# A helical minibinder against maize Ycf3

The site on Ycf3, a photosystem I assembly protein from Zea mays, poses a problem of mixed chemistry. Hydrophobic helical surfaces adjoin tyrosines and charged side chains, so a binder must cover the former without stripping polar groups of water and leaving them unpaired.

Target sequence: MPRSRINGNFIDKTFSIVANILLQIIPTTSGEKRAFTYYRDGMLAQSEGNYAEALQNYYEAMRLEIDPYDRSYILYNIGLIHTSNGEHTKALEYYFRALERNPFLPQAFNNMAVICHYRGEQAILQGDSEIAEAWFDQAAEYWKQAIALTPGNYIEAQNWLKITKRFEFE

Starting minibinder, 66 residues: MEDKERATAALNLFYDIYADPVSEILSSDLSDEEKDELIEFFGDFFDPVERKVRRYLRRLDEEEEQ

Here is the predicted structure of the unmutated complex.
């Protein structure tokens, strides 16, 4: 029998169970456990498209979480919801806030590049080719940052950089 | 020190469970975009948990050296 595509929601639930086991083994405060619970529930709601519920959980996780790197993941996911809603200025604000706390977050760079690429496409539709090229150059710089941090990832971005002759790391 | 050994063993077990899904995603017939999204999701979920465990282990090591 041929294997179906792996359902992301099924895999999320499996890793959630294992993550809870790990957090039970180490001594954590009730605040740390509650922060992770809200973060987990936010991710699950987001994967189901329940963005209002996801944001509520992420704001609670942010209120309780004190580690700047763990906060950077929450900020990034809030930004991703804003990207999905077409609220690109808000999304960029959250990605910048995430990178201020964790400059080694390749997914933030990748999604900033996606926004820049979208803006370049909109500039083409408006006939503003010089503006479009500036946005595409900015997208390329962000994608190069993401790829430099995680070279085996971002396959689509790597292909775009090659096709557009922007794959130079100088 | 029983707590350090327990946390290390649990983290190693989690790595054993985690490694196969990423390799399966990369070798699948999913589109490049779908692969990128799934790998990012697993990293976003796993990395905060891993960081909490590793931070605990570092704290224990530092206490032993002091």
């Amino acid at each position: 029998m041929p294997r179906s595509r792996i359902n992301g929601n099924f895999i999320d639930k499996t890793f959630s169970i294992v993550a809870n086991i790990l957090l039970q083994i180490i001594p954590t405060t009730s605040g740390e456990k509650r922060a992770f619970t809200y973060y987990r529930d936010g991710m699950l709601a987001q994967s189901e498209g329940n963005y209002a519920e996801a944001l509520q959980n992420y704001y609670e996780a942010m209120r309780l979480e004190i580690d700047p790197y763990d906060r950077s993941y929450i900020l990034y996911n809030i930004g991703l919801i804003h990207t999905s809603n077409g609220e690109h200025t808000k999304a960029l604000e959250y990605y910048f806030r995430a990178l201020e706390r964790n400059p080694f977050l390749p997914q933030a760079f990748n999604n900033m590049a996606v926004i820049c690429h979208y803006r370049g496409e909109q500039a083409i539709l408006q006939g503003d080719s010089e503006i479009a090229e500036a946005w595409f150059d900015q997208a390329a710089e962000y994608w190069k940052q993401a790829i430099a941090l995680t070279p085996g990832n971002y396959i689509e971005a790597q292909n775009w950089l090659k096709i557009t002759k922007r794959f130079e790391f100088e | 020190m029983e707590d350090k050994e327990r946390a290390t063993a649990a983290l190693n077990l989690f790595y054993d469970i985690y490694a196969d899904p990423v390799s399966e995603i990369l070798s699948s017939d999913l589109s490049d975009e779908e692969k990128d999204e799934l790998i990012e999701f697993f990293g976003d979920f796993f990395d905060p948990v891993e960081r909490k465990v590793r931070r605990y282990l570092r704290r224990l090591d530092e206490e032993e050296e002091q």

All structures and binding effects described here are computed, and none is measured. Each mutant is made from the best design so far, called the parent sequence, and compared with it. Mutations are carried forward only where stated. The starting design has no reliably predicted position on the target.

## Sites along the two binder helices

For isoleucine 39 to glutamine with arginine 51 to methionine, predicted binding to the target is lower. Both mutations lie in the binder's second helix, where one adds polarity and the other removes a positive charge. Neither parent nor mutant docks with confidence, so contacts cannot explain the decline.

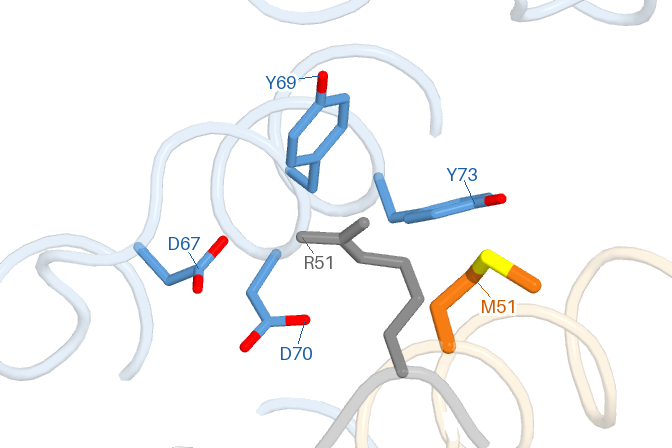
Arginine 51 to methionine, with the old side chain in gray, the new one in orange, and target Asp67, Tyr69, Asp70 and Tyr73 in blue. In every panel, a dashed line is a polar contact in that particular model; a bond that most other predictions lack is treated as absent in the text.

With valine 49 to tryptophan, the binder is predicted to grip the target about the same. A large aromatic group replaces a small branched one in the second helix, but the placement of the binder remains uncertain.

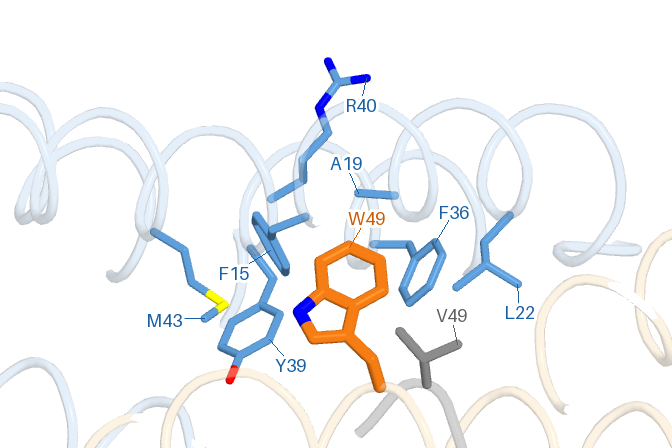
Valine 49 to tryptophan near target Phe15, Leu22, Phe36 and Tyr39.

Arginine 6 to valine with phenylalanine 14 to tyrosine is a predicted regression from the parent sequence. The first helix loses a charge and gains a hydroxyl group. There is still no dependable model of the complex from which to infer a cause.

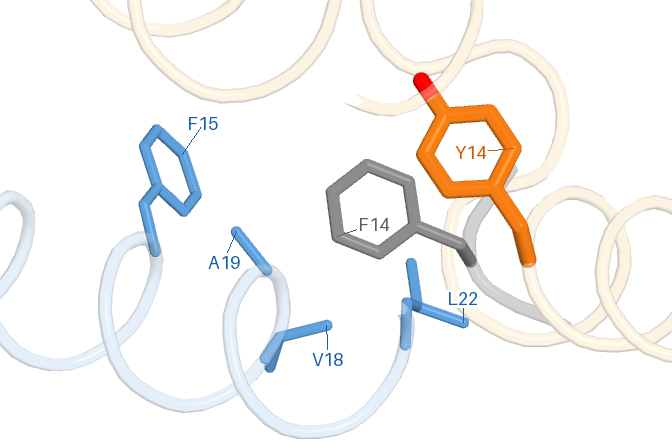
Phenylalanine 14 to tyrosine near target Phe15, Val18, Ala19 and Leu22.

The mutant combining aspartate 3 to alanine with arginine 51 to histidine is computed to be a greatly improved binder, and it becomes the parent sequence. The complex now has a defined arrangement. Binder His51 hydrogen bonds to target Asp67 and rests against target Tyr69, while Ala3, in the first helix, makes no lasting contact. A compact ring that can donate a hydrogen bond plausibly suits this pairing of acid and aromatic. Alanine may also help by favoring a helix, and the two effects are not separated.

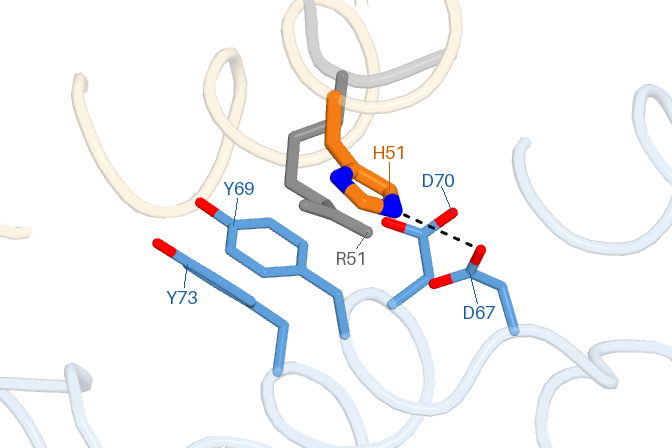
Arginine 51 to histidine near target Asp67, Tyr69, Asp70 and Tyr73.

The binder bearing alanine 7 to arginine and histidine 51 to arginine is predicted to stick to the target far worse than the parent sequence. In the parent, Ala7 grazes target Ile26 and His51 engages target Asp67 and Tyr69; the mutant can no longer be placed reliably. This supports a role for the histidine that positive charge alone cannot fill, although a long, charged residue at position 7 may share the blame.

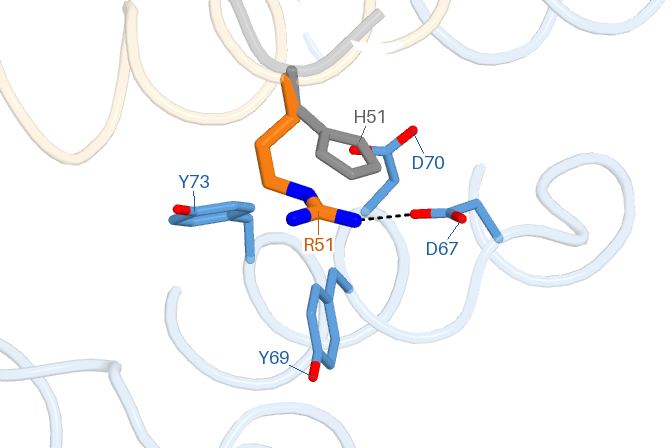
Histidine 51 to arginine near target Asp67, Tyr69, Asp70 and Tyr73.

## The hydrophobic face and its rim

Versus the parent sequence, the mutant with phenylalanine 14 to isoleucine and phenylalanine 42 to isoleucine is predicted to bind equally well. Binder Ile14 meets target Leu22 more fully than the ring does, while Ile42 keeps target Phe15 but loses target Ile11. Elsewhere, binder Glu34 gains a salt bridge to target Arg3, and hydrogen bonds to target Tyr154 and Asn159 disappear. Hydrophobic character may matter more than aromaticity at these positions.

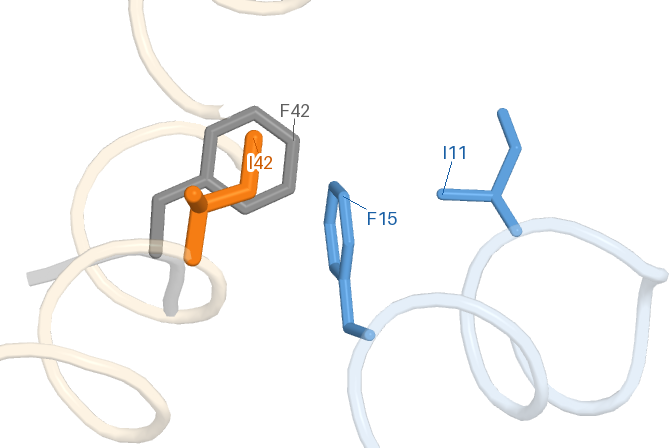
Phenylalanine 42 to isoleucine near target Ile11 and Phe15.

For tyrosine 18 to phenylalanine, computed binding is steady. This first-helix tyrosine has no persistent partner, and the phenylalanine only brushes target Phe15. Contacts from binder Asp44 to target Tyr76 and from binder Phe45 to target Ser16 lapse without evident cost. The hydroxyl appears dispensable.

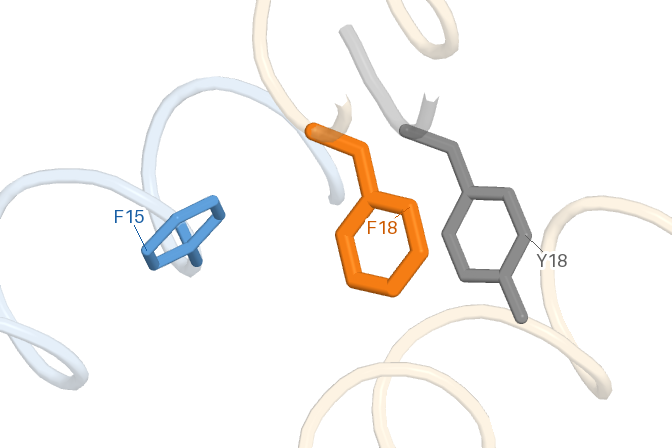
Tyrosine 18 to phenylalanine near target Phe15.

With alanine 7 to tryptophan, the binder is expected to grip the target worse. Where alanine just reaches target Ile26, the indole lies against target Ile25, Ile26 and Pro27. Other contacts also form, but binder Glu40 loses its hydrogen bond to target Asn111, and binder Phe41 and Asp44 let go of target Arg3. Accommodating the large ring may cost more across the interface than it gains locally.

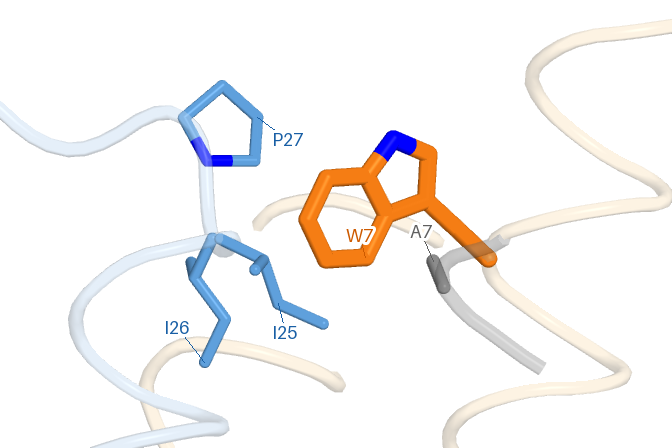
Alanine 7 to tryptophan near target Ile25, Ile26 and Pro27.

Phenylalanine 14 to valine with aspartate 47 to isoleucine is a modelled regression from the parent sequence, and the docking becomes uncertain. In the parent, Phe14 lightly touches target Leu22, while Asp47, in the second helix, lies against target Tyr73 and hydrogen bonds to it. An isoleucine side chain cannot make that bond, which is one possible cause; the smaller, less helix-favoring Val14 is another.

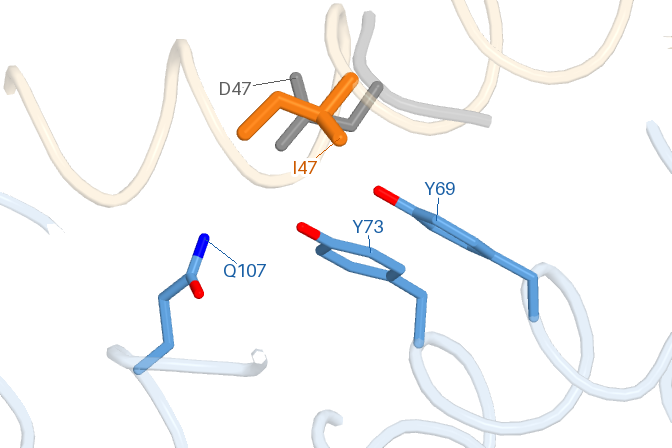
Aspartate 47 to isoleucine near target Tyr69, Tyr73 and Gln107.

The mutant carrying glutamate 37 to alanine and phenylalanine 42 to valine is predicted to be an equivalent binder. In the second helix, position 37 trades glancing contacts with target Pro2, Ser4 and Asn7 for contact with target Met1. Binder Val42 keeps target Phe15 and loses Ile11, as isoleucine does. New first-helix contacts with target Ile6 and Phe10 may offset losses around target Tyr154, Ile155 and Asn159.

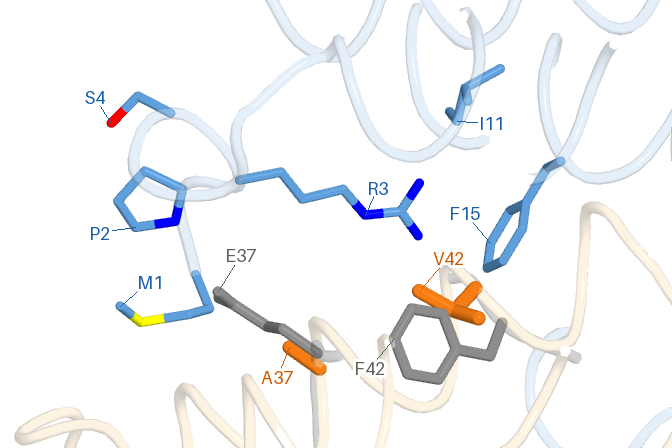
Glutamate 37 to alanine and phenylalanine 42 to valine near target Met1 through Ser4, Ile11 and Phe15.

The binder bearing leucine 30 to tyrosine and tyrosine 56 to methionine is computed to stick worse than the parent sequence. In the binder's loop, Tyr30 reaches target Ser4, whereas leucine has no regular partner. In the second helix, Tyr56 covers target Ile26 and Pro27, but methionine retains only the proline. A flat ring may suit this patch better, although the whole binder shifts and either mutation could be responsible.

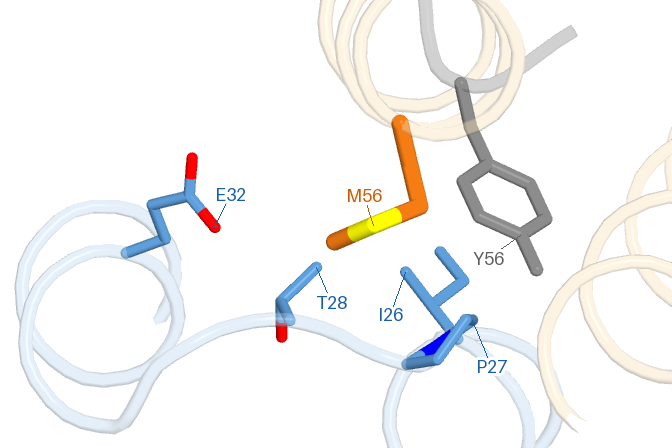
Tyrosine 56 to methionine near target Ile26, Pro27, Thr28 and Glu32.

## The middle of the second helix

Versus the parent sequence, the aspartate 44 to asparagine mutant is predicted to bind better, and this mutation is carried forward. Binder Asn44 preserves the backbone hydrogen bond to target Tyr39 and the hydrogen bond to target Gln107. It gives up a salt bridge to target Arg3 and contacts with target Met43 and Tyr76, including a hydrogen bond to the latter, and settles against target Tyr73. Nearby, binder Glu40 and Phe41 gain contacts with target Tyr76 and Ser47, respectively. A neutral amide is probably cheaper to bury here than a carboxylate of similar size.

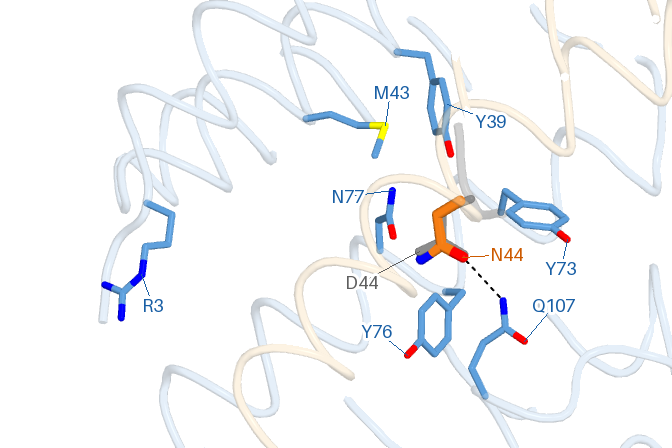
Aspartate 44 to asparagine near target Arg3, Tyr39, Tyr73, Tyr76 and Gln107.

For phenylalanine 45 to tyrosine, predicted binding is unchanged. The ring keeps target Phe15, Phe36 and Met43, adds target Ile11 and Arg40, and gains hydrogen bonding to the side chain and backbone of target Ser16. These interactions may only repay the cost of taking the hydroxyl out of water.

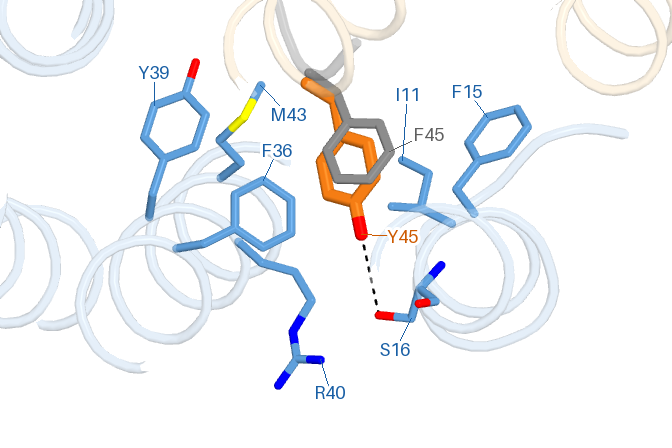
Phenylalanine 45 to tyrosine near target Phe15, Ser16, Phe36 and Met43.

## Charged positions around the interface

With methionine 1 to serine and glutamate 33 to arginine, the binder is predicted to grip the target far better, and it becomes the parent sequence. Neither the N-terminal residue nor position 33, in the second helix, contacts the target consistently before or after. Elsewhere, binder Phe41, Phe46 and Lys52 gain contacts with target Phe15, Val18 and Leu22, respectively, while binder Arg55 loses a salt bridge to target Glu32. Direct contacts do not explain the gain. Reversing a charge in this acidic stretch of the binder could ease repulsion, but neither mutation is tested alone.

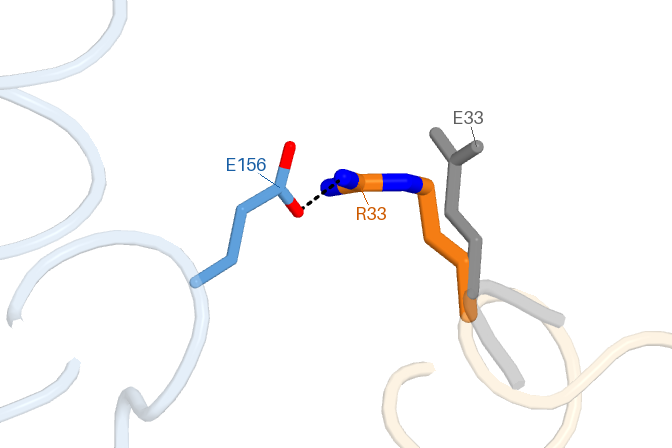
Glutamate 33 to arginine, shown with target Glu156.

Glutamate 24 to histidine with lysine 52 to histidine is a large predicted regression from the parent sequence. Binder Glu24, in the first helix, lies against target Arg5 and Ile6, and histidine holds neither. Binder Lys52 runs along target Leu22 and Phe36 and forms salt bridges with target Glu65 and Asp70. His52 instead touches target Ile26 and hydrogen bonds to Asp70, and the binder shifts. A short, mostly neutral ring probably cannot replace the reach and charge of lysine, though position 24 may also contribute.

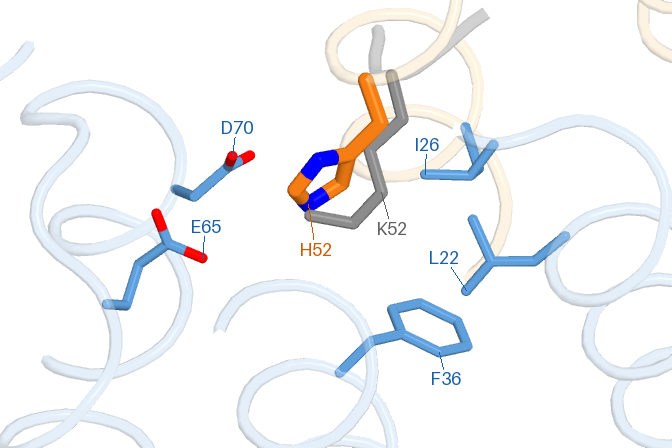
Lysine 52 to histidine near target Leu22, Ile26, Phe36, Glu65 and Asp70.

The mutant with aspartate 20 to tryptophan and arginine 33 to asparagine is modelled as an impaired binder. Position 20, previously unengaged in the first helix, now meets target Phe10, while position 33 stays free. Amid other rearrangements, binder Ile17, Leu38 and Phe46 lose target Val18, Ile6 and Thr14, respectively. The added bulk, the lost arginine or both could be responsible.

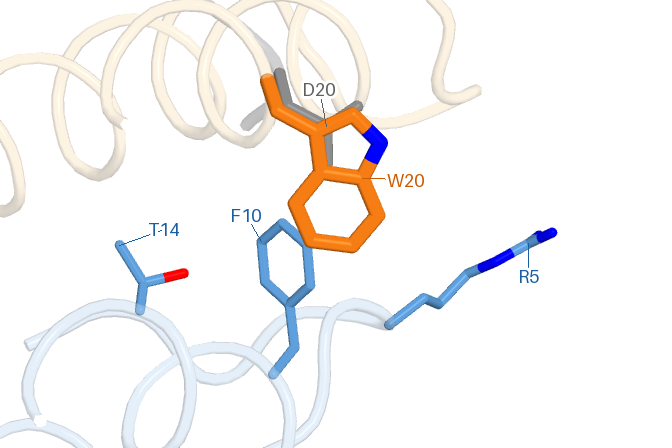
Aspartate 20 to tryptophan near target Arg5, Phe10 and Thr14.

## Opposite the target's tyrosines

The binder bearing arginine 33 to glutamate and asparagine 44 to glutamine is predicted to stick far worse than the parent sequence. Binder Gln44 retains the backbone bond to target Tyr39 and lies against target Tyr73 and Tyr76, but the hydrogen bond to target Gln107 is gone. The extra methylene may misplace the amide. Binder Glu33 has no stable contact, yet it undoes part of an earlier favorable pair of mutations and may matter as well.

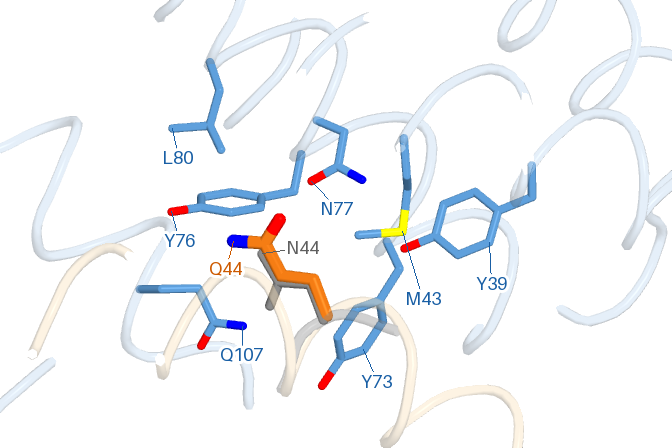
Asparagine 44 to glutamine near target Tyr39, Tyr73, Tyr76 and Gln107.

Versus the parent sequence, the mutant with asparagine 44 to isoleucine and arginine 59 to tyrosine is computed to bind far worse. Binder Ile44 keeps the backbone bond and contacts target Met43, Tyr73, Tyr76 and Gln107, but its side chain cannot hydrogen bond, and the binder moves. Position 59, late in the second helix, is unengaged in both forms. The likelier cause is therefore a nonpolar group among polar partners at position 44, although that mutation is not isolated.

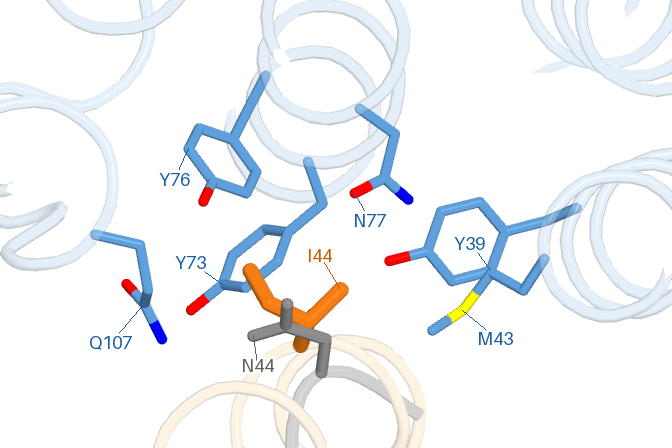
Asparagine 44 to isoleucine near target Tyr39, Met43, Tyr73, Tyr76 and Gln107.

For aspartate 47 to isoleucine with valine 49 to tryptophan, predicted binding is lower. Binder Ile47 touches target Tyr69 and Tyr73 but forfeits the hydrogen bond to Tyr73. Binder Trp49 keeps target Leu22 and Phe36, exchanges Val18 for Ile25 and Ile26, and hydrogen bonds to the Leu22 backbone. The binder is displaced, and its Phe14 leaves target Val18 and Ile21. Both mutants containing Ile47 fare worse, which suggests that the aspartate matters. Tryptophan alone is neutral in the poorly docked starting design, but it may crowd this defined interface.

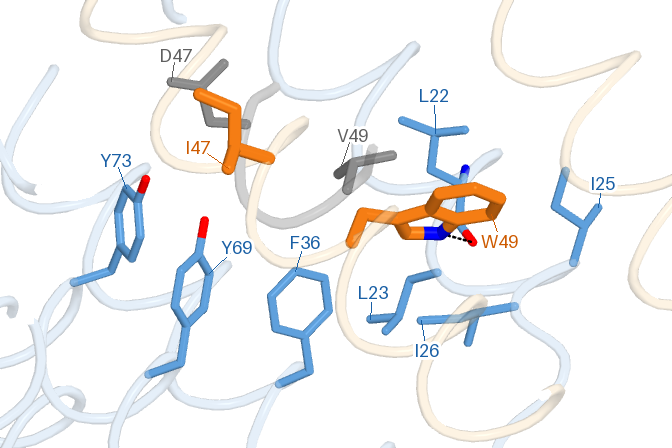
Valine 49 to tryptophan and aspartate 47 to isoleucine near target Leu22, Ile26, Phe36, Tyr69 and Tyr73.

## The assembled interface

The best design carries methionine 1 to serine, aspartate 3 to alanine, glutamate 33 to arginine, aspartate 44 to asparagine and arginine 51 to histidine. It is predicted to bind far better than the starting design, with a confidently modelled interface.

Final sequence: SEAKERATAALNLFYDIYADPVSEILSSDLSDREKDELIEFFGNFFDPVEHKVRRYLRRLDEEEEQ

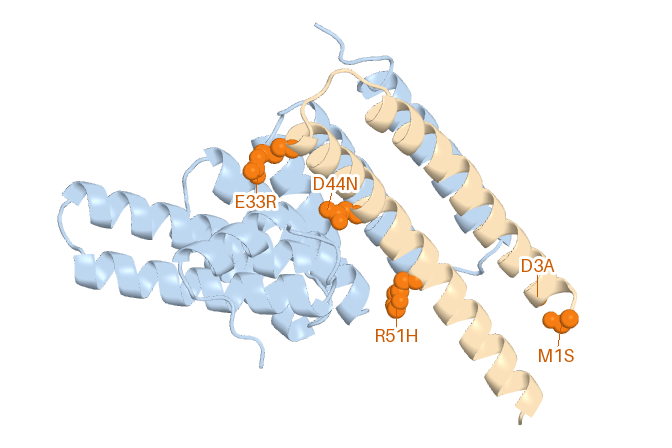
The final complex, with the target in pale blue, the binder in pale orange and side chains that differ from the start as orange spheres.

The predictions favor a broad hydrophobic face. Binder Phe14, Phe41, Phe42, Phe45, Phe46 and Val49 cover a target surface that includes Ile11, Phe15, Val18, Leu22, Phe36 and Met43, and binder Tyr56 extends the coverage to target Ile26 and Pro27. This face allows some latitude: mutants with isoleucine at 14, isoleucine or valine at 42, or tyrosine at 45 match their parents.

The polar positions appear more exacting. The predictions favor a short neutral amide at binder position 44 for target Gln107, aspartate at 47 for target Tyr73, histidine at 51 for target Asp67 and Tyr69, and a long cation at 52 for target Glu65 and Asp70. Of these, only Asn44 is supported by an isolated mutation. Binder Ser1, Ala3 and Arg33 accompany large predicted gains without stable contacts, so their roles remain uncertain.

The predictions disfavor mutants that replace the polar residues at binder positions 44 and 47 with hydrocarbon, lengthen the amide at 44, or add tryptophan at 7, 20 or 49 to the established interface. Extra local contact does not reliably improve predicted binding, and matching the size and polarity of each side chain to its surroundings is the better guide.